Client: An arginine on my target, Aquifex aeolicus RNA 2',3'-cyclic phosphodiesterase, pairs with aspartate and glutamate side chains of my nanobody.

Target: MKVVRAFVGFFTSKSINEVAERIKKEVDLKIMGKWVEPQNVHMTLQFLGDITEAQAIEVIKNLQEISKKNIPFRIKYKGLGVFPDVKRPRVLWIGVSEGANKLTNLAKEVARLNAKKGIIPKNSKNFVPHVTICRIKSYDRKTLNELLRKYRTVEFGEDEVNKIALISSTLTSVGPIYTVVEEFYLGG

Starting nanobody: QVQLVESGGGMVQPGGSLRLSCAASGFTFSYYDMSWVRRAPGKGPEWVSTIDSSGDYTSYADSVKGRFTISRDNAKNTLYLQMNSLKPEDTALYYCARDLGEWGYGTEFDHWGQGTQVTVSS

Here is the predicted structure of the unmutated complex.
């Protein structure tokens, strides 16, 4: 039985897709790791890990149901943050200001319906809306602290969240390749 | 079913060495970062070390840098921790943990083993 590595989410618009490259150049090797390429910049609502084809079918059914119950909404991208915290930064990300509550509610509904089908969420309780720009492997602490301070109130752009998708990933030697398995437009 | 089984703990004198192993099953091991976490008596969990999914990048808590080495063998689904120059303060129950990375949203680990006891005393 074939499994795929998958998540539920959507790709971001052009307005923020190149932020990772711009910040990578600004920090000039003082923050190193896997910087996200423009075509891979995305918002994750639920990471699924390894799922079977049967599980993927159930997720697709749930996403179709959810898409009928939700209308498109605006989000604004603001600020930089890290996970888990500034003492041990492993993920550098762009935050969400406007629309963060709607994203959180959407992620909770995705997780709830998938859990009913035995597709256990990978930690939906602590969901934080974010767009990853670098998976940090090493960093200069002064550079990171200054970066987070500089960008705390900076708005990077906005998006209309008008679709949700099941997206699979394939790891290659040059990074992940993401493929839309199925997507649904929000329309209520 | 995700399973993580630690082994290799024991009692050693200060300055001694131990090598811990963690056998992983029930998931695609090579897709996940992995960590060692320890819990001393009466204390909360303390992160020790992380290795990324490919094995190319490692990181260590300041308290163990230069003394501990994390490694992995993705063909054998096994995580290792080589512990040298052990100190009494390294005494703890050591856990192998599956690391969520960005998917944890600030919560780092979703599965833990039963742990293996390391005791450093004269």
């Amino acid at each position: 039985m074939k499994v795929v590595r998958a998540f539920v989410g959507f790709f971001t618009s052009k307005s923020i897709n190149e932020v990772a490259e711009r910040i990578k150049k600004e920090v000039d090797l003082k923050i190193m790791g896997k910087w996200v390429e423009p075509q891979n910049v995305h918002m994750t609502l639920q990471f699924l890990g390894d799922i079977t084809e049967a599980q993927a079918i159930e997720v697709i059914k749930n996403l179709q149901e959810i898409s009928k119950k939700n209308i498109p909404f605006r989000i604004k991208y603001k600020g930089l943050g890290v996970f888990p915290d500034v003492k041990r930064p492993r993920v550098l990300w762009i935050g969400v200001s406007e629309g963060a509550n709607k994203l959180t509610n959407l992620a909770k509904e995705v997780a709830r319906l998938n859990a009913k089908k035995g597709i256990i969420p990978k930690n939906s309780k602590n969901f934080v809306p974010h767009v990853t720009i670098c998976r940090i492997k090493s960093y200069d602490r002064k550079t990171l602290n200054e970066l987070l301070r500089k960008y705390r109130t900076v708005e990077f752009g906005e998006d209309e969240v008008n679709k949700i998708a099941l997206i699979s990933s394939t790891l290659t030697s040059v990074g992940p390749i993401y493929t839309v398995v199925e997507e649904f437009y929000l329309g209520g | 079913q995700v399973q993580l089984v630690e082994s290799g703990g024991g009692m050693v004198q200060p300055g001694g060495s131990l090598r811990l192993s963690c056998a992983a099953s029930g998931f695609t091991f090579s897709y996940y970062d992995m960590s060692w976490v320890r819990r001393a008596p009466g204390k909360g969990p303390e992160w020790v070390s992380t290795i990324d999914s490919s094995g190319d990048y490692t990181s260590y808590a300041d308290s163990v840098k230069g003394r501990f080495t994390i490694s992995r063998d993705n063909a054998k689904n096994t995580l290792y921790l080589q512990m040298n120059s052990l100190k009494p303060e390294d005494t703890a129950l050591y856990y192998c943990a599956r690391d969520l990375g960005e998917w944890g949203y600030g919560t780092e680990f979703d599965h833990w083993g039963q742990g293996t006891q390391v005791t450093v005393s004269s």

Consultant: That is R90, numbering each chain sequentially rather than by antibody convention. All structures and outcomes here are computed predictions, with no binding measurements behind them.

Client: Binder D52 pairs with target K137, T107 meets N123 and N126, and E108 pairs with R88 and R90. Could D52→W/T107→Y/E108→W tighten the hold?

Consultant: No, the predicted hold stays similar, so the start remains the baseline. W52 lies against target K34 and R135 through K137, and Y107 against P84. Added packing may offset the lost salt bridges.

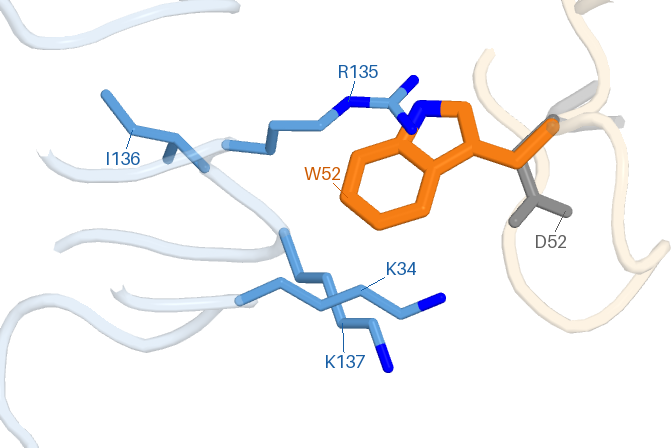
D52→W, old side chain gray and new orange, with target K34, R135, I136 and K137 in blue. Each close-up shows one of several predicted models, with close polar atoms joined by dashes; the text follows the consensus of the predictions, so the two can differ.

Client: How's binding affected by Y57→W/S59→Y/W103→Y? Y57 touches target K137, S59 has no steady partner, and W103 meets T44 and F47.

Consultant: Very positively, in the prediction, and this becomes the baseline. W57 adds target G33 and K34, Y59 hydrogen-bonds to the I136 backbone, and Y103 keeps both neighbours. Tyrosine's longer reach at 59 may help, but no change is isolated.

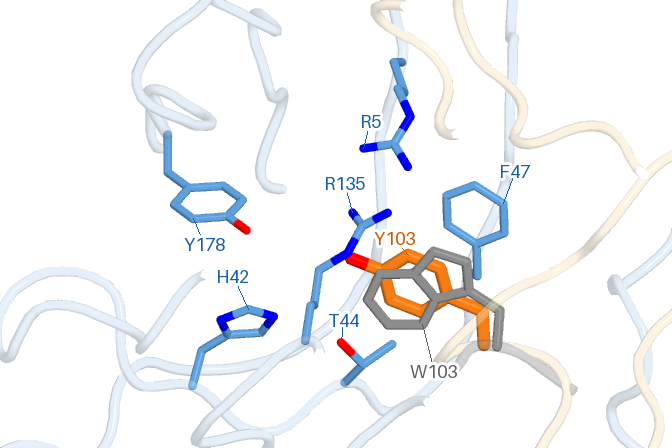
W103→Y with target R5, T44 and F47.

Client: Evaluate Y32→H/R98→W/Y103→K/E108→Y. Both tyrosines touch target F47, R98 lies near K122, and E108 pairs with R88 and R90.

Consultant: A far worse predicted binder. No reliable pose emerges, so contacts cannot explain why.

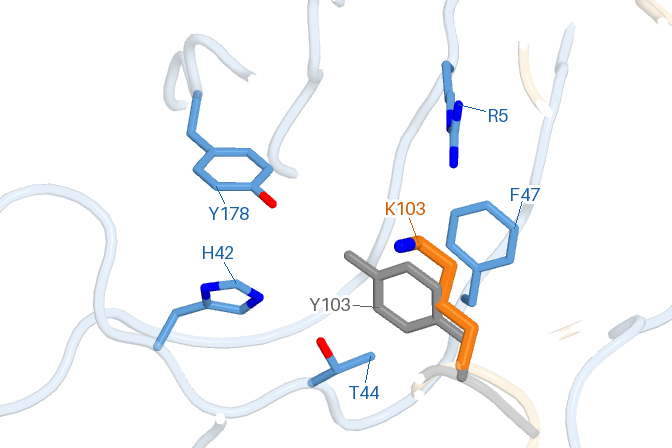
Y103→K with target R5, T44 and F47.

Client: Could T28→Y/S30→W/Y105→N/E108→M tighten the hold? T28 hydrogen-bonds to target D50, S30 grazes L171, Y105 nestles against F83, F127 and H130, and E108 has its arginine partners.

Consultant: No, a much looser hold is predicted. Y28 meets target V3 instead, N105 gains backbone hydrogen bonds but loses F83 and H130, and neutral M108 cannot form salt bridges. Any of those losses could matter.

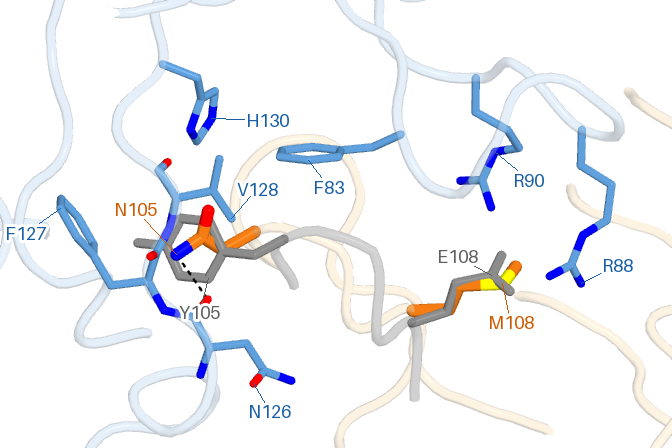
Y105→N/E108→M with target F83, R88, R90 and F127.

Client: How's binding affected by G101→A/Y105→W/E108→D? G101 only brushes target R90, while Y105 and E108 sit as before.

Consultant: Negatively, as modelled. The pose shifts: A101 meets target P84, W105 lies against Q46, F47 and N123, and D108 pairs only with R88. The shorter acid and relocated ring may give up more than they gain.

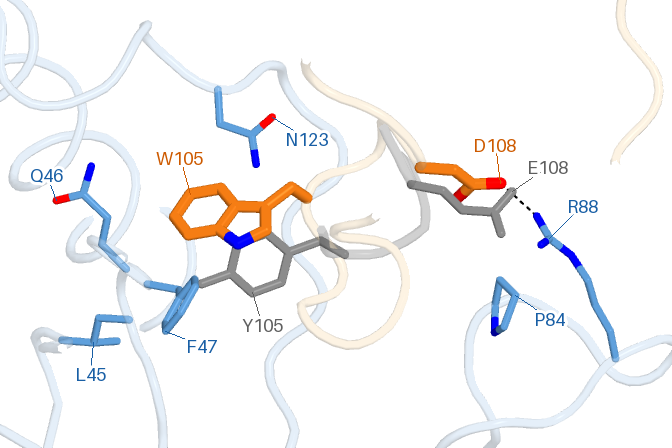
Y105→W/E108→D with target Q46, F47 and R88, the old binder overlaid on the new pose.

Client: Evaluate W57→Y/G101→D/Y105→W. W57 covers target G33, K34 and K137, G101 skims R90, and Y105 sits by F83.

Consultant: A far worse binder by prediction, in a different pose. Y57 meets target M32, K137 and S138, W105 spans F47 and F83, and D101 pairs with K137. The new charge may draw the loop out of place.

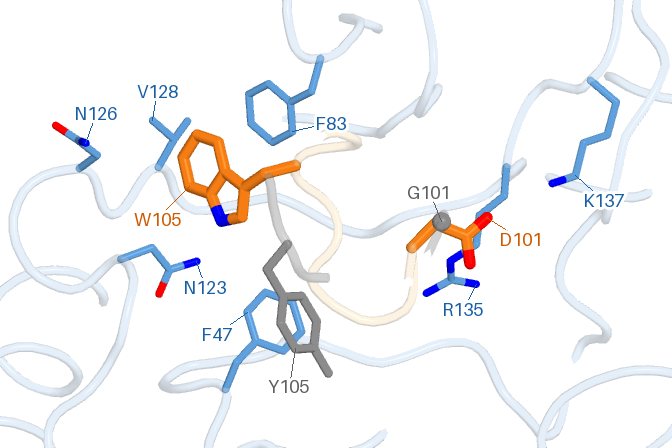
G101→D/Y105→W with target F47, F83 and K137, the old binder overlaid on the new pose.

Client: Could W57→Y/L100→Q/G101→A/Y105→W/E108→D tighten the hold? L100 rests on target N123, and the others start with the contacts already described.

Consultant: Yes, a much tighter hold is predicted, making this the baseline. In a shifted pose, W105 lies against target F127 and helix residues A107, K108 and A111, and hydrogen-bonds to the L45 backbone. Y57 bonds to target K34's backbone, while Q100 hardly reaches F47. Tryptophan's broad ring and NH plausibly suit that niche, but W105 also appears in two losing trials, sitting elsewhere, so its value seems to depend on accompanying changes.

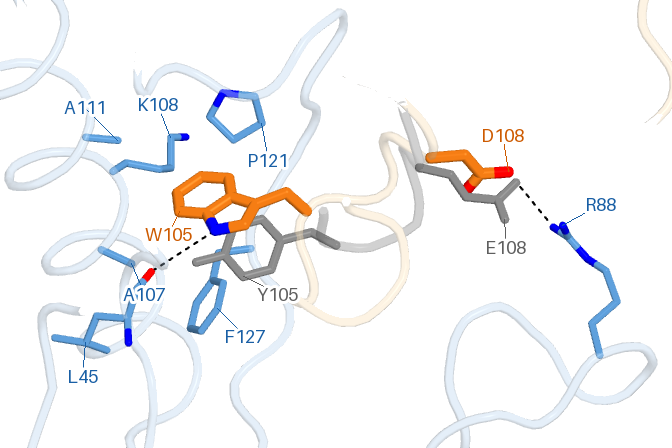
Y105→W/E108→D with target L45, R88, A107, K108 and A111, the old binder overlaid on the new pose.

Client: How's binding affected by F27→R/Q100→M? The old residues just graze target D50 and F47, respectively.

Consultant: Negatively, in the prediction. M100 settles on target F47, but R27 finds little contact, and binder T28 loses its backbone hydrogen bond to target D50. The arginine may unsettle CDR1.

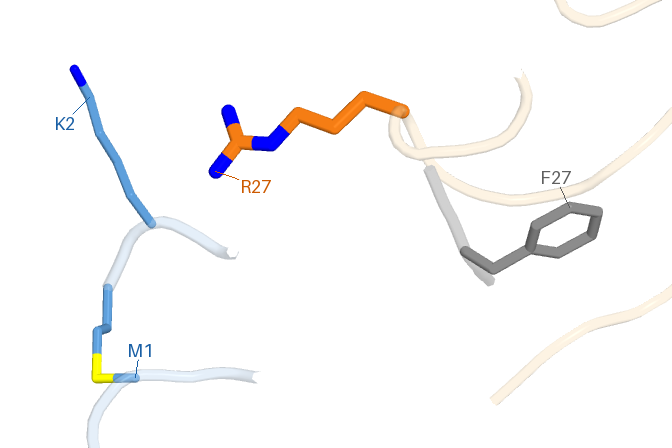
F27→R with target M1 and K2, the old binder overlaid on the new pose.

Client: Evaluate D33→E/Q100→M. D33 pairs with target R135, and Q100 still grazes F47.

Consultant: Equivalent, as computed, so the baseline stays. The longer E33 reaches both target R90 and R135, and M100 meets F47. The contacts don't explain why no gain follows.

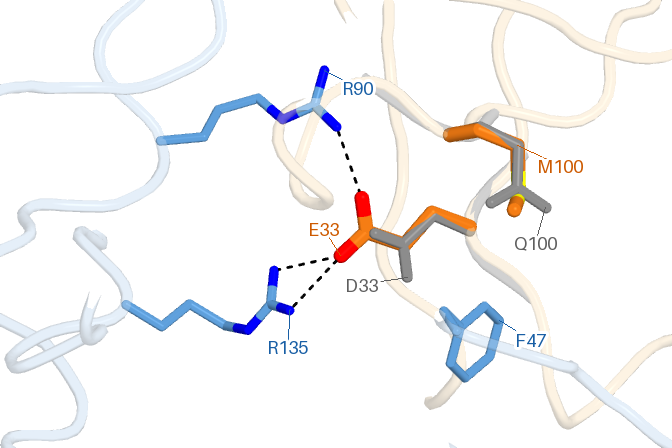
D33→E/Q100→M with target F47, R90 and R135.

Client: Could T50→D/Q100→M tighten the hold? Binder T50 leans on target R90, with Q100 near F47.

Consultant: No, the modelled hold is far looser. The new aspartate pairs with target R88 and R90, and M100 touches F47 and K122, but the pose is different. Those salt bridges may come at the expense of the wider fit.

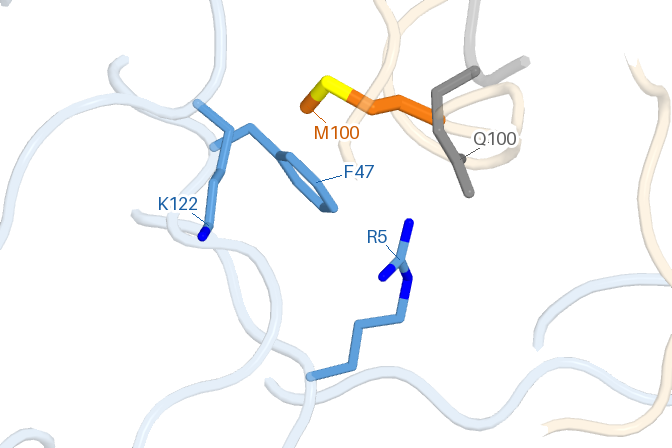
Q100→M with target R5, F47 and K122, the old binder overlaid on the new pose.

Client: How's binding affected by E102→Q/G104→W? E102 pairs with target R90 and R135, and G104 hydrogen-bonds to V128, backbone to backbone.

Consultant: Very negatively, by prediction. The pose shifts, Q102 makes only a hydrogen bond to target R135, and W104 lies against the loop around N126 without the V128 bond. Lost charge and added bulk are both plausible causes.

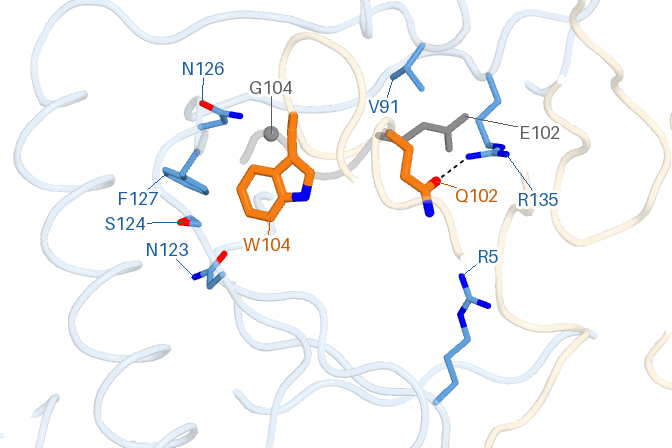
E102→Q/G104→W with target N126, F127 and R135.

Client: Evaluate S53→P/Q100→M. S53 scarcely reaches target L171, like Q100 with F47.

Consultant: A slightly better predicted binder, and the new baseline. P53 rests on target L171 and M100 on F47. Nonpolar side chains probably suit these greasy partners, though M100 also appears in trials that bring no gain.

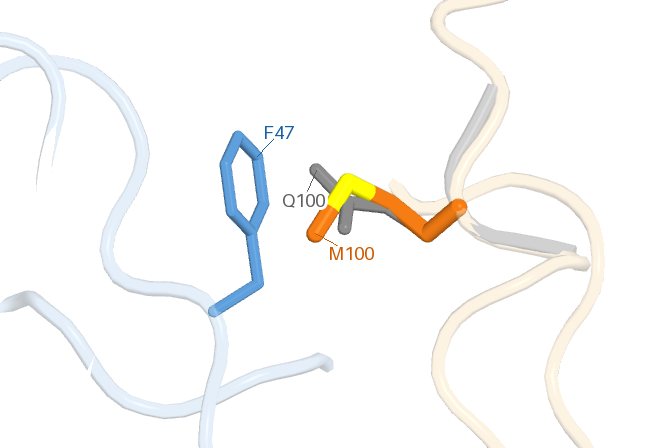
Q100→M with target F47.

Client: Could F27→R/P53→S/T107→V tighten the hold? F27 skims target D50, P53 touches L171, and T107 hydrogen-bonds to the K122 backbone.

Consultant: No, a much looser hold is expected. V107 touches target N123 but lacks the bonding hydroxyl, and S53 gives up L171. R27 only grazes target D50, to which binder T28 loses its hydrogen bonds, again suggesting a disturbed CDR1.

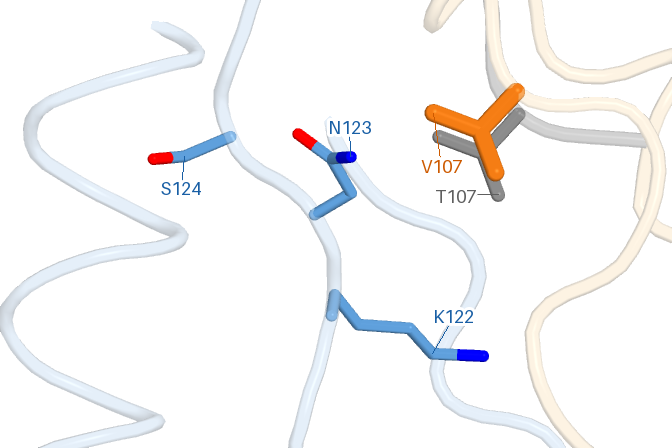
T107→V with target K122, N123 and S124.

Client: How's binding affected by Y103→F/G104→F/W105→F? The old residues hydrogen-bond to target R5, V128 and L45, respectively.

Consultant: Very negatively, as modelled. F103 keeps target F47, F104 meets N126 and F127, and F105 leaves the helix for F83, W93 and V128. Those hydrogen bonds all disappear, and ring packing apparently cannot compensate.

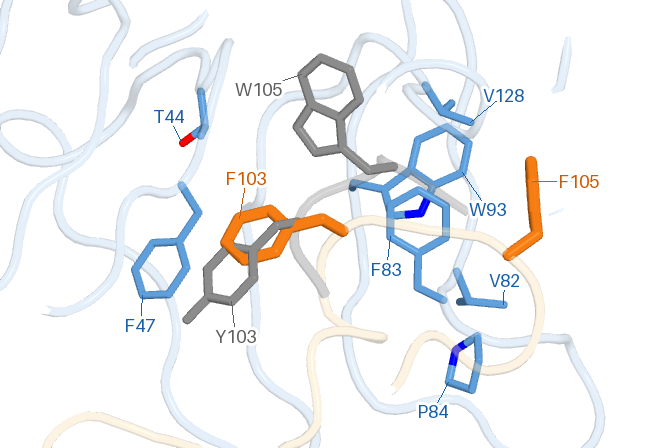
Y103→F/W105→F with target F47, F83 and W93, the old binder overlaid on the new pose.

Client: Which design comes out best?

Consultant: The baseline reached with S53→P/Q100→M, predicted to bind far better than the start, with a confident interface. Altogether it carries S53→P/S59→Y/L100→M/G101→A/W103→Y/Y105→W/E108→D.

Final nanobody: QVQLVESGGGMVQPGGSLRLSCAASGFTFSYYDMSWVRRAPGKGPEWVSTIDPSGDYTYYADSVKGRFTISRDNAKNTLYLQMNSLKPEDTALYYCARDMAEYGWGTDFDHWGQGTQVTVSS

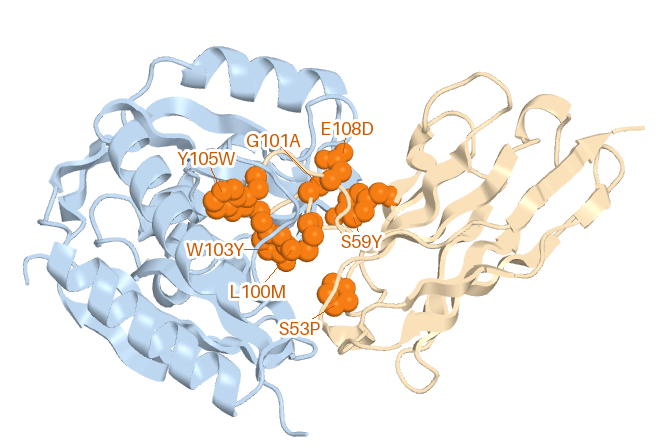
The final complex, target pale blue and binder pale orange, with side chains that differ from the start as orange spheres.

Client: So what does this target want?

Consultant: The predictions favor acids at binder 33, 99, 102 and 108, facing target R88, R90 and R135. They favor rings that both pack and hydrogen-bond: tyrosines at 31 and 32 by target D50, at 57 and 59 by I136 and at 103 by F47 and R5, plus tryptophan at 105 against the helix. Nonpolar residues at binder 53 and 100 together add a little, while T28, G104 and T107 supply hydrogen bonds.

They disfavor arginine at binder 27, extra acids at 50 or 101, bulk at 104, and removing hydrogen-bonding groups from CDR3. Because the changes come in combinations, each preference remains an inference.